# Fitting a minibinder to a DUF1259 domain

The site on this DUF1259 domain-containing protein from Bacillaceae posed a problem of mixed chemistry. It joined a helix, a β-strand and neighboring loops, with hydrophobic side chains lying among amides and arginines. A partner had to cover the nonpolar surface while supplying hydrogen bonds to any polar groups it took out of water.

Target sequence: MSTCQKLADMIGGVVVQATPVCVIMRLRDIDATILGRRTRSPLALPFMLSFEDNGLNLGESVVRQKEINPLMSALRKRGITVTAVHNHWLFDKPRLMYMHWENVTLDPVEFTRVSFEAAKEASLF

Starting 91-residue binder: MDPFELAVNPMLKFDDKIDYWIVQQREINGRPYIYLEIAIDGEVYDTLIAADDPDFREKVYRFFARVFDEHGITDFSEADYFDDYFDDFFQ

The predicted pose of the binder on its target:
């Protein structure tokens, strides 16, 4: 089992890409439509982390409005920098927002652990 | 309350009246900035405010106050934005 697959297992997710950059993802179970159509797309419903060999760790998640402040607070108290919150789609139901975070000081196991703990604290899962 | 949260909270409060919004932390020559963009009724407004500006909270308030007033959102008041209740509500 690859190191990337082990990280994906920690969040109950899948490996999206192992090389050149490890990318793991778990789809959130939100019953969502975009332009009136049901979606299960990784573009719409991801909780996603990526890990560069140079130590850059990135995270992104779809979030509901009520989850934004809890997730932001949970990430920040664990030393993670939240960098952006925004929409992706104009005609979604329910309203979907996207939060991004970054880190260069944690190893991939710890970054995965603290990101997923923050997500659980904010009730994303 | 930190500058990023101060920029996000008015967007959240009035999210049902906003087409889309963006809040981003940026760094320009080592100085931190918060970028804000809001689209209402097909109109787009943006601003970039230094996160360490001593007047940061006032500048964010004035940005939202102008945008919301232009679009008929009249229940965003200076007292509410600068009240500890607002800070506590989103913590």
């Amino acid at each position: 089992m690859s190191t990337c697959q082990k990280l994906a297992d920690m969040i109950g997710g899948v490996v999206v890409q192992a090389t050149p950059v490890c990318v793991i993802m778990r789809l959130r179970d939100i019953d969502a439509t975009i332009l009136g159509r049901r979606t299960r797309s990784p573009l719409a419903l991801p909780f996603m982390l990526s890990f560069e060999d140079n130590g850059l760790n990135l995270g992104e998640s779809v979030v509901r409005q009520k989850e934004i402040n809890p997730l932001m607070s949970a990430l920040r108290k664990r030393g993670i920098t939240v960098t952006a919150v925004h929409n992706h789609w104009l005609f979604d139901k329910p309203r979907l927002m996207y939060m991004h975070w970054e880190n260069v000081t944690l190893d991939p196991v710890e970054f995965t652990r603290v990101s997923f703990e923050a997500a659980k604290e904010a009730s994303l899962f | 309350m930190d500058p990023f949260e101060l920029a996000v909270n008015p967007m959240l409060k009035f999210d049902d009246k906003i087409d889309y919004w963006i809040v981003q932390q940026r760094e320009i020559n080592g100085r931190p900035y918060i970028y804000l963009e809001i689209a209402i009724d097909g109109e787009v407004y943006d601003t970039l405010i230094a996160a360490d500006d001593p007047d940061f909270r006032e500048k964010v308030y004035r940005f939202f106050a102008r945008v919301f007033d232009e679009h008929g959102i009249t229940d965003f008041s200076e007292a509410d934005y600068f009240d500890d209740y607002f800070d506590d509500f989103f913590q």

All structures and binding effects described here were computed, and none has been checked by experiment. Each mutant was made from, and compared with, the best design so far, called the baseline.

## Helix 1 and its neighbors

The first mutant combined F4K and L12R in the binder's helix 1. Phe4 had rested against the target's Met72 and the stretch from Val82 to Val85, while Leu12 had touched target Gln65 and Ile68. The mutant scored below the baseline, and no reliable bound structure emerged. Placing two positive charges against largely nonpolar surface was probably costly, although their separate effects could not be distinguished.

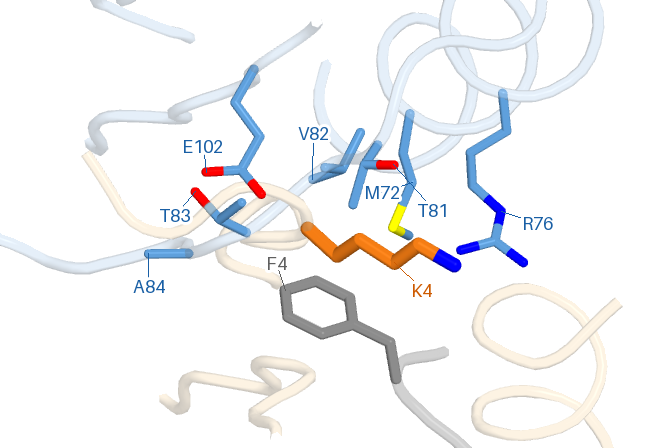
F4K laid onto the baseline pose near target Met72 and Val82 to Ala84, with the old side chain gray, the new one orange and target residues blue. Only one of the repeated predictions is pictured each time, with dashes for its possible hydrogen bonds; only those that persist from model to model count as bonds in the text.

Next came D15E and F90L. Binder Asp15 had hydrogen-bonded to target Gln65 and formed a salt bridge with Arg95, and Phe90, in helix 4, had leaned on target Asn69. This was a poorer predicted binder, again with an uncertain placement. Glutamate keeps the charge but carries it one carbon farther out, which may have misaligned it with its two partners. The smaller leucine could also have contributed.

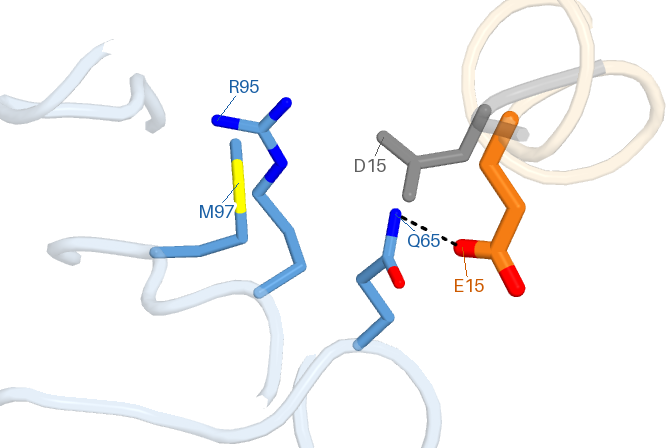
D15E beside target Gln65, Arg95 and Met97.

E5D and N9S shortened two side chains in helix 1. Glu5 had lain against the target's Met72, and Asn9 had hydrogen-bonded to its Asn69. The pair scored below the baseline and gave no dependable model of the complex. Serine may have been too short to reach Asn69, and aspartate offered less hydrocarbon to Met72.

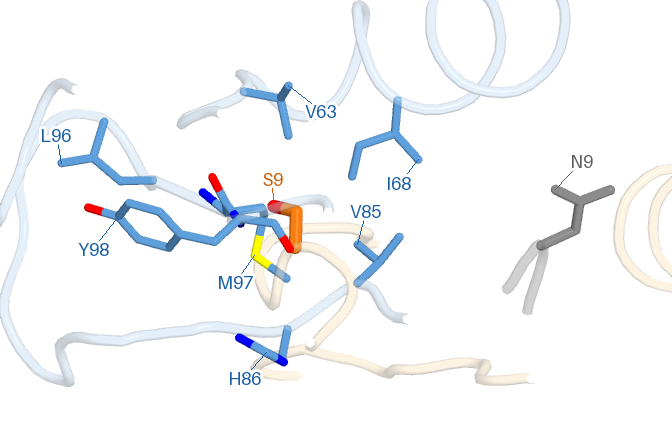
N9S superimposed on the baseline pose, with target Ile68, Val85 and Met97 among the residues shown.

F4P, Q25I and F90K altered three parts of the binder. Phe4 had covered target Met72 and the nearby strand, Gln25 had paired through its backbone with target Thr83, and Phe90 had touched Asn69. The result was a poorer predicted binder that could not be positioned with confidence. Proline lacks both the broad ring of phenylalanine and a backbone NH, making it a plausible but unproven cause.

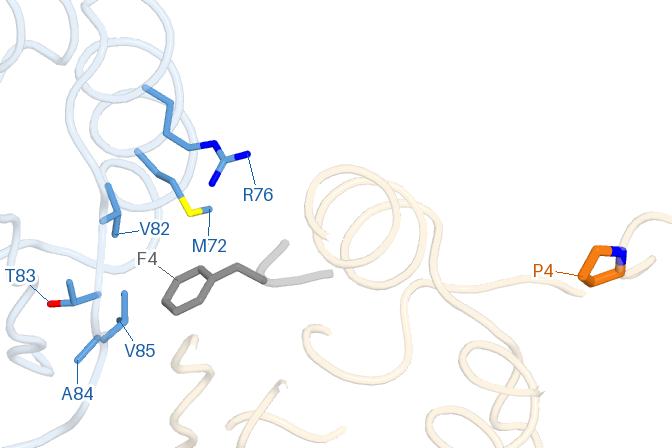
F4P overlaid on the baseline pose near target Met72, Arg76 and Val82 to Val85.

Another mutant carried D2E, D19E and V23T. Binder Asp2 had formed a salt bridge with target Arg76, Asp19 a backbone hydrogen bond with Arg95, and Val23 a main-chain pairing with Val85. It scored below the baseline, and its binding mode was unresolved. All three replacements could in principle have kept those bonds, so the contacts offered no clear explanation. The starting design remained the baseline.

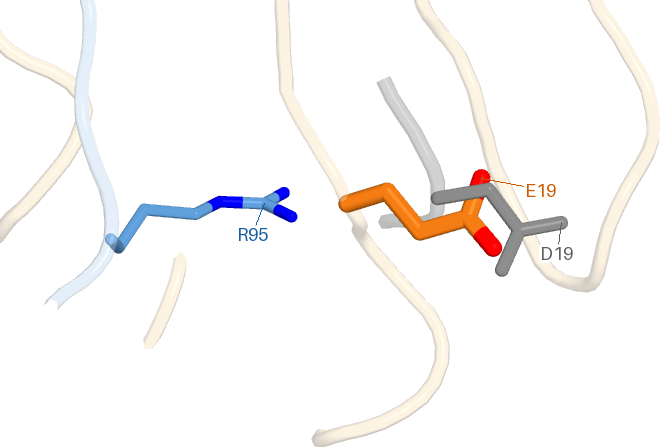
D19E placed on the baseline pose beside target Arg95.

## Strand 1 and the surrounding scaffold

Y20Q was paired with F89Y. Tyr20, in the binder's strand 1, had packed against target Asn87 and Leu90, whereas binder Phe89 had no persistent contact with the target. The mutant scored above the baseline and replaced it.

Gln20 stayed against Asn87, gave up Leu90 and hydrogen-bonded to the backbone of target Trp89, while Tyr89 remained out of contact. Elsewhere, binder Val8 met Met72, Asp2 stopped packing on Arg76, and Asp15 lost its backbone bond to Arg95. A flexible polar side chain may have suited this loop, but F89Y could also have helped through the binder's fold.

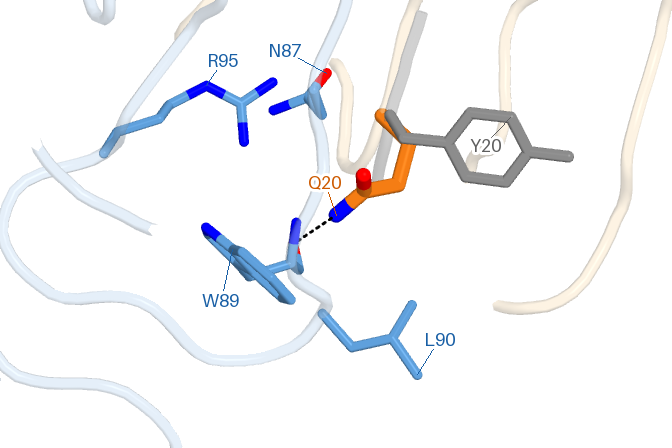
Y20Q near target Asn87, Trp89, Leu90 and Arg95.

E5D then returned, together with Q24E and A39T. In the new baseline, binder Glu5 had both touched target Met72 and formed a salt bridge with Arg76. Gln24 had only grazed target Thr83 and Ala84, and Ala39 had made no lasting contact. This was a better predicted binder, and all three mutations were kept.

Asp5 retained the salt bridge but left Met72, while positions 24 and 39 gained no contacts. Binder Gln20 reached Leu90, and Asp2 lost its own bridge to Arg76. The source of the gain was unclear. Still, aspartate was evidently acceptable at position 5, which cast suspicion on N9S in the earlier pair, although the background had since changed.

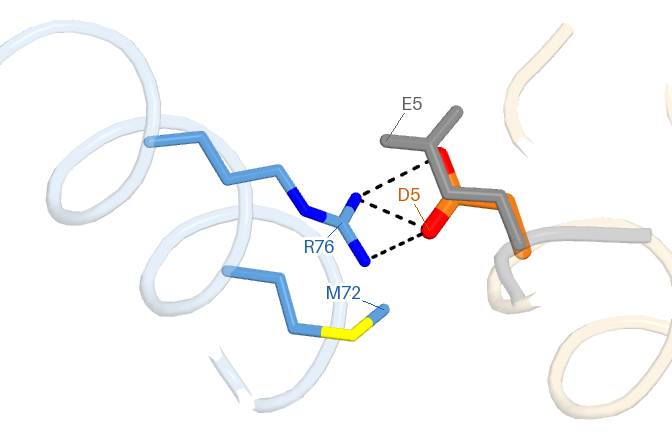
E5D beside target Met72 and Arg76.

P10V in helix 1 and E43K in strand 3 changed binder residues that had no regular contact with the target. The mutant scored above the baseline and was carried forward. Neither new side chain engaged the target, but binder Val8 now touched Val85, Asp19 gained a backbone hydrogen bond with Asn87, and Gln20 switched its bond from the backbone of Trp89 to that of His88. The benefit was presumably indirect. Removing a proline restores a backbone NH and may have let helix 1 seat more evenly.

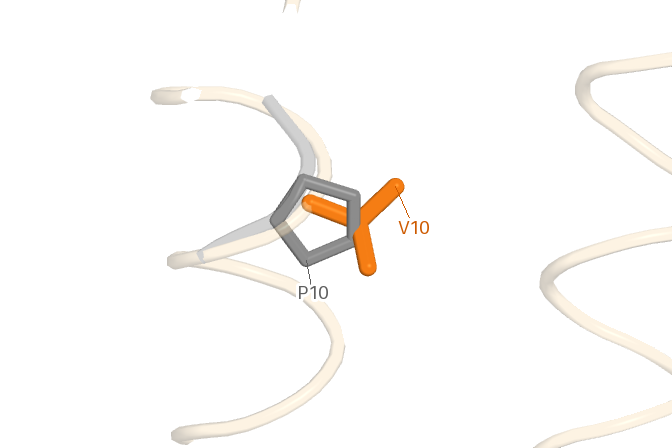
P10V, with no target residue near enough to be shown.

F4M and Q20E returned to the interface. Binder Phe4 had spanned target Met72 and Val82 to Val85, and Gln20 had touched Asn87 and Leu90 while bonding to the His88 backbone. This mutant was a poorer predicted binder and was set aside. Met4 touched only Ala84, and Glu20 kept its packing but lost the hydrogen bond. A thin chain probably could not replace the ring's broad face, and a carboxylate cannot donate a hydrogen bond as an amide can.

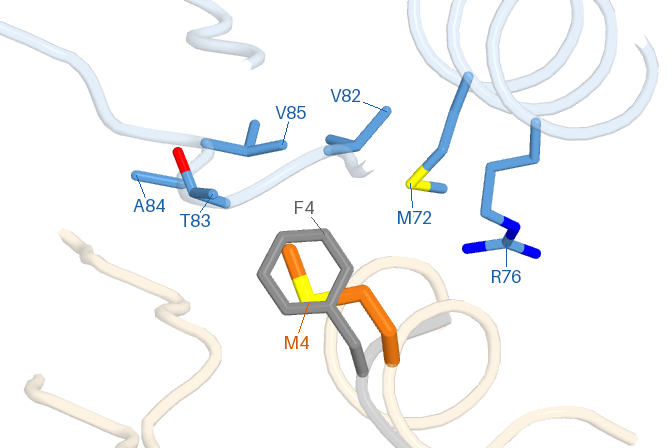
F4M facing target Met72, Arg76 and Val82 to Val85.

D75E, in a binder loop, and E78P, in helix 3, replaced residues with no sustained target contact. The mutant scored about level with the baseline, which was retained. Both positions stayed clear of the target, and any effect on the fold apparently mattered little to the interface.

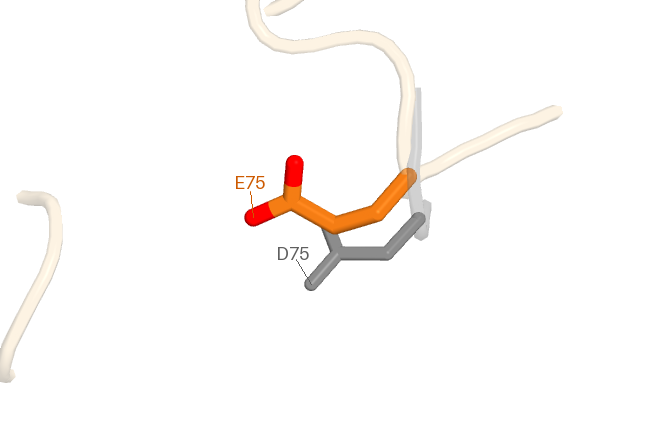
D75E, with no target residue within drawing range.

## The target's helix and loops

L12F came with I18L. Binder Leu12 had packed against target Gln65 and Ile68, and Ile18, in the loop after helix 1, had made a backbone hydrogen bond with Arg95. The mutant scored far below the baseline. Leu18 preserved that bond, but Phe12 touched only Gln65, and binder Asp15 no longer packed against Arg95. The rigid ring may have fitted poorly where leucine had reached Ile68, though a contribution from I18L could not be excluded.

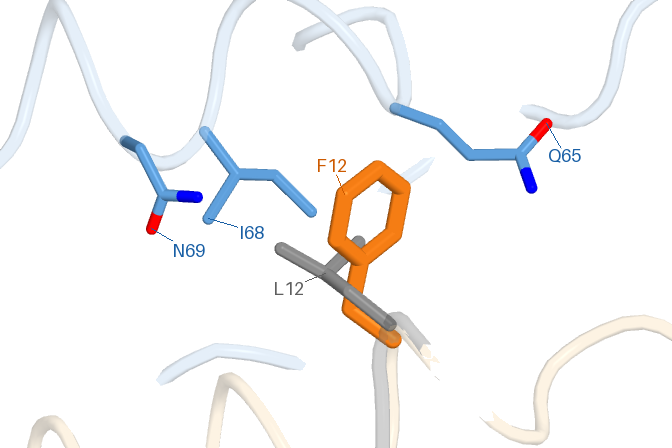
L12F beside target Gln65, Ile68 and Asn69.

Q20K and I22L both lay in strand 1. Gln20 had contacted target Asn87, Leu90 and the His88 backbone, and Ile22 had rested on His86. This was a better predicted binder and became the baseline. Lys20 lacked the hydrogen bond but packed along Asn87, His88 and Leu90. Leu22 stayed on His86, and binder Glu24 settled against Ala84. Lysine's long hydrocarbon stem probably lay across the loop with its charge in water, although the leucine may have shared in the gain.

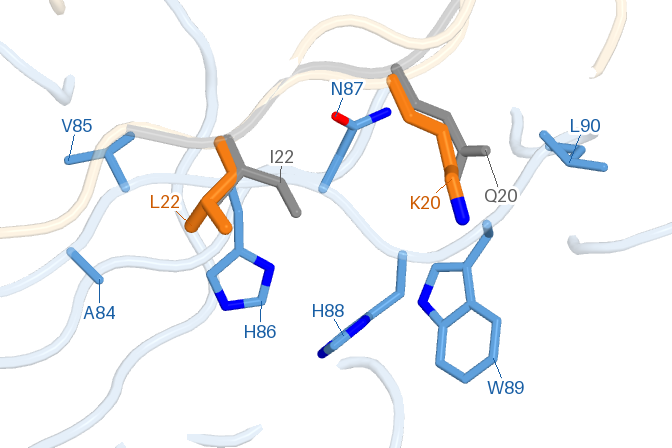
Q20K and I22L along the target segment from Ala84 to Leu90.

F4I, D15Q and E24R were introduced together. Binder Phe4 had covered the patch around target Met72 and Val82, Asp15 had engaged Gln65 and Arg95, and Glu24 had touched Ala84. The combination was a much poorer predicted binder. Ile4 reached only Val82, and Gln15 kept the hydrogen bond to Gln65 but lost Arg95. Arg24 still touched Ala84, and binder Asp2 packed against Arg76 again. Reduced hydrophobic coverage and the missing salt bridge were both likely costs.

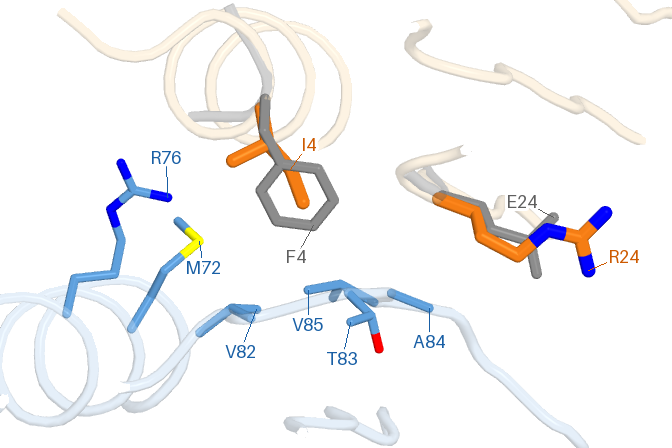
F4I and E24R near target Met72, Arg76 and Val82 to Val85.

L12M and Q25N lay on opposite sides of the site. Binder Leu12 had touched target Gln65 and Ile68, while Gln25 had bonded to the Val82 backbone and paired with and packed on Thr83. The mutant scored about the same as the baseline and was not adopted. Both replacements kept these contacts, and binder Asp5 and Asp15 added packing on Met72 and Gln65, respectively. A flexible nonpolar chain and a shorter amide seemed to be adequate substitutes.

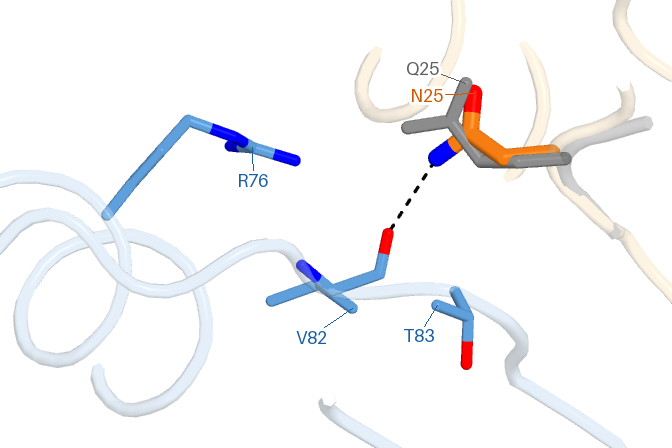
Q25N beside target Arg76, Val82 and Thr83.

L12Q and K20F followed, replacing the binder leucine on target Gln65 and Ile68 and the lysine on Asn87, His88 and Leu90. The mutant scored below the baseline. Gln12 still touched Ile68 and hydrogen-bonded to the Gln65 backbone, and Phe20 added target Trp89 to its partners, while binder Glu24 lost Ala84. The new contacts did not translate into a gain, perhaps because an amide now sat against nonpolar Ile68 and a ring against a partly polar loop.

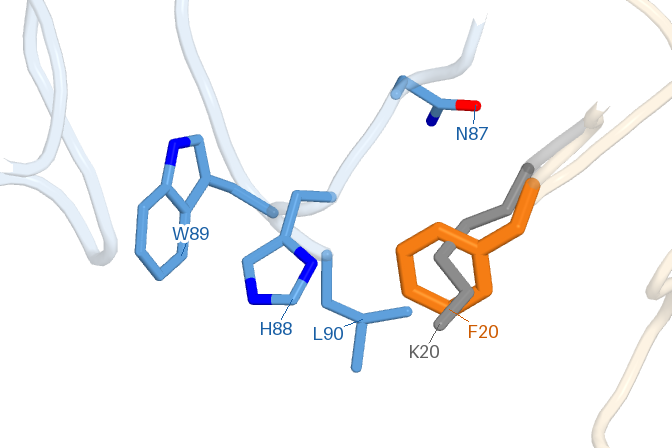
K20F against target Asn87, His88, Trp89 and Leu90.

## The strand pairing and adjacent side chains

L12S, I18E and W21Q exchanged three hydrophobic binder residues for polar ones. Leu12 had contacted target Gln65 and Ile68, and Ile18 had made its backbone bond with Arg95. Trp21 had packed on Val85 and Met97 and hydrogen-bonded with Asn87. The mutant was a far poorer predicted binder, with no trustworthy bound arrangement. It had probably lost too much nonpolar surface, especially the large indole ring, though no mutation was tested alone.

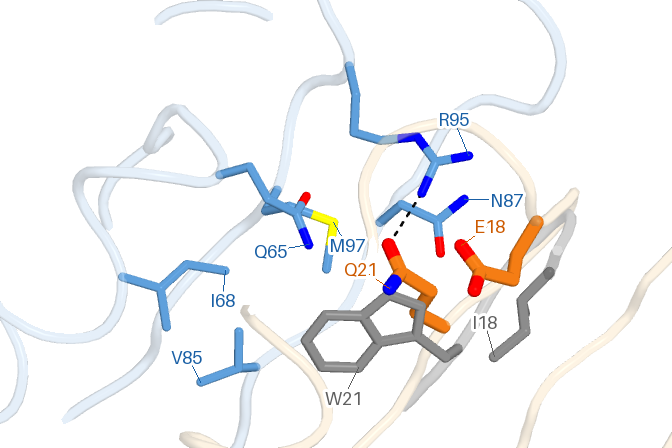
W21Q and I18E near target Val85, Asn87, Arg95 and Met97.

V8W was combined with Q25E. Binder Val8 had nestled against target Met72 and Val85, and Gln25 had engaged Val82 and Thr83. This pair scored far below the baseline. Trp8 lay on Ile68, Asn69 and Met72 without reaching Val85, and Glu25 retained only its main-chain pairing with Thr83. Binder Phe4 also lost Val85, and Asn9 lost its bond to Asn69. The bulky ring may have pushed helix 1 out of place, while glutamate could not donate a hydrogen bond to the Val82 backbone.

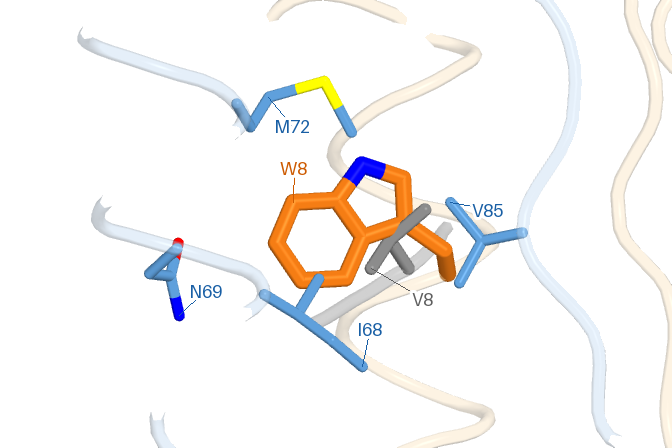
V8W among target Ile68, Asn69, Met72 and Val85.

V8A and K20A trimmed the binder valine on target Met72 and Val85, and the lysine on Asn87, His88 and Leu90. The result was a much poorer predicted binder. Ala8 scarcely reached Met72, and Ala20 only brushed Asn87 and Arg95. Binder Asp5 gained contact with Met72, but this apparently could not make up for the packing lost in two places.

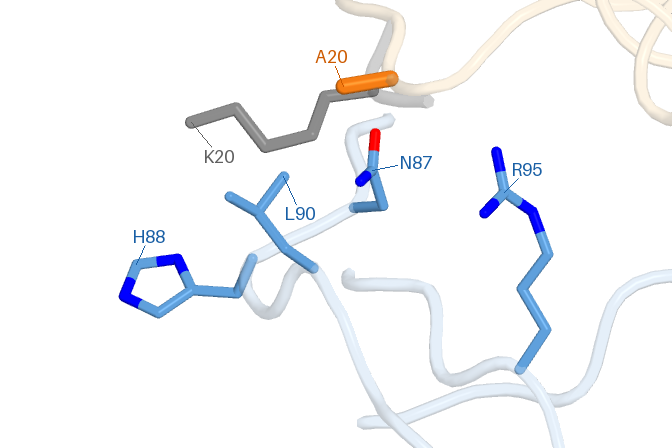
K20A near target Asn87, His88, Leu90 and Arg95.

## The interface as a whole

The best design was the baseline established by Q20K and I22L. It carried E5D, P10V, Y20K, I22L, Q24E, A39T, E43K and F89Y relative to the start. It scored far above the starting design, and its interface was modeled with confidence.

Final binder sequence: MDPFDLAVNVMLKFDDKIDKWLVEQREINGRPYIYLEITIDGKVYDTLIAADDPDFREKVYRFFARVFDEHGITDFSEADYFDDYFDDYFQ

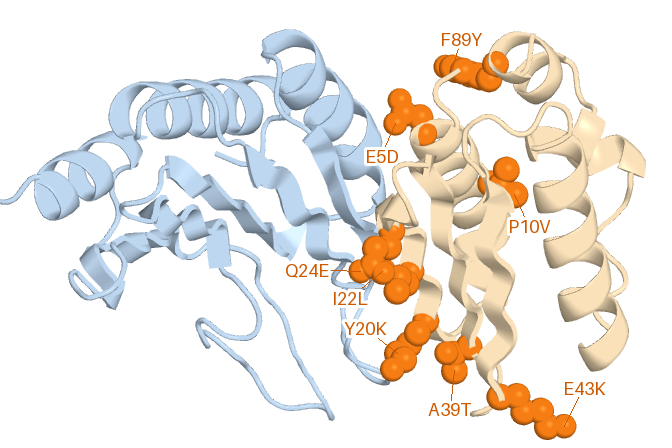
The final complex, with the target pale blue, the binder pale orange and side chains that differ from the start shown as orange spheres.

Because the mutations came in groups, the preferences of single positions remained inferences. The predictions favored a binder strand paired through residues 21, 23 and 25 with target Asn87, Val85 and Thr83, backed by closely fitted hydrophobic side chains. These were Phe4 across Met72 and Val82 to Val85, a compact Val8 on Met72 and Val85, leucine or methionine at position 12 on Ile68, Trp21 on Val85 and Met97, and Leu22 on His86.

Around that core, the models favored aspartates at binder positions 2 and 5 for target Arg76, Asn9 for Asn69, and Asp15 for Gln65 and Arg95. They also favored a neutral amide at position 25 for the Val82 backbone and a long, polar-tipped chain such as lysine at position 20 along the Asn87 to Leu90 loop. The predictions argued against replacing Phe4 or Asp15, greatly enlarging or shrinking Val8, putting a ring or polar group at position 12, and placing glutamate at position 20 or 25.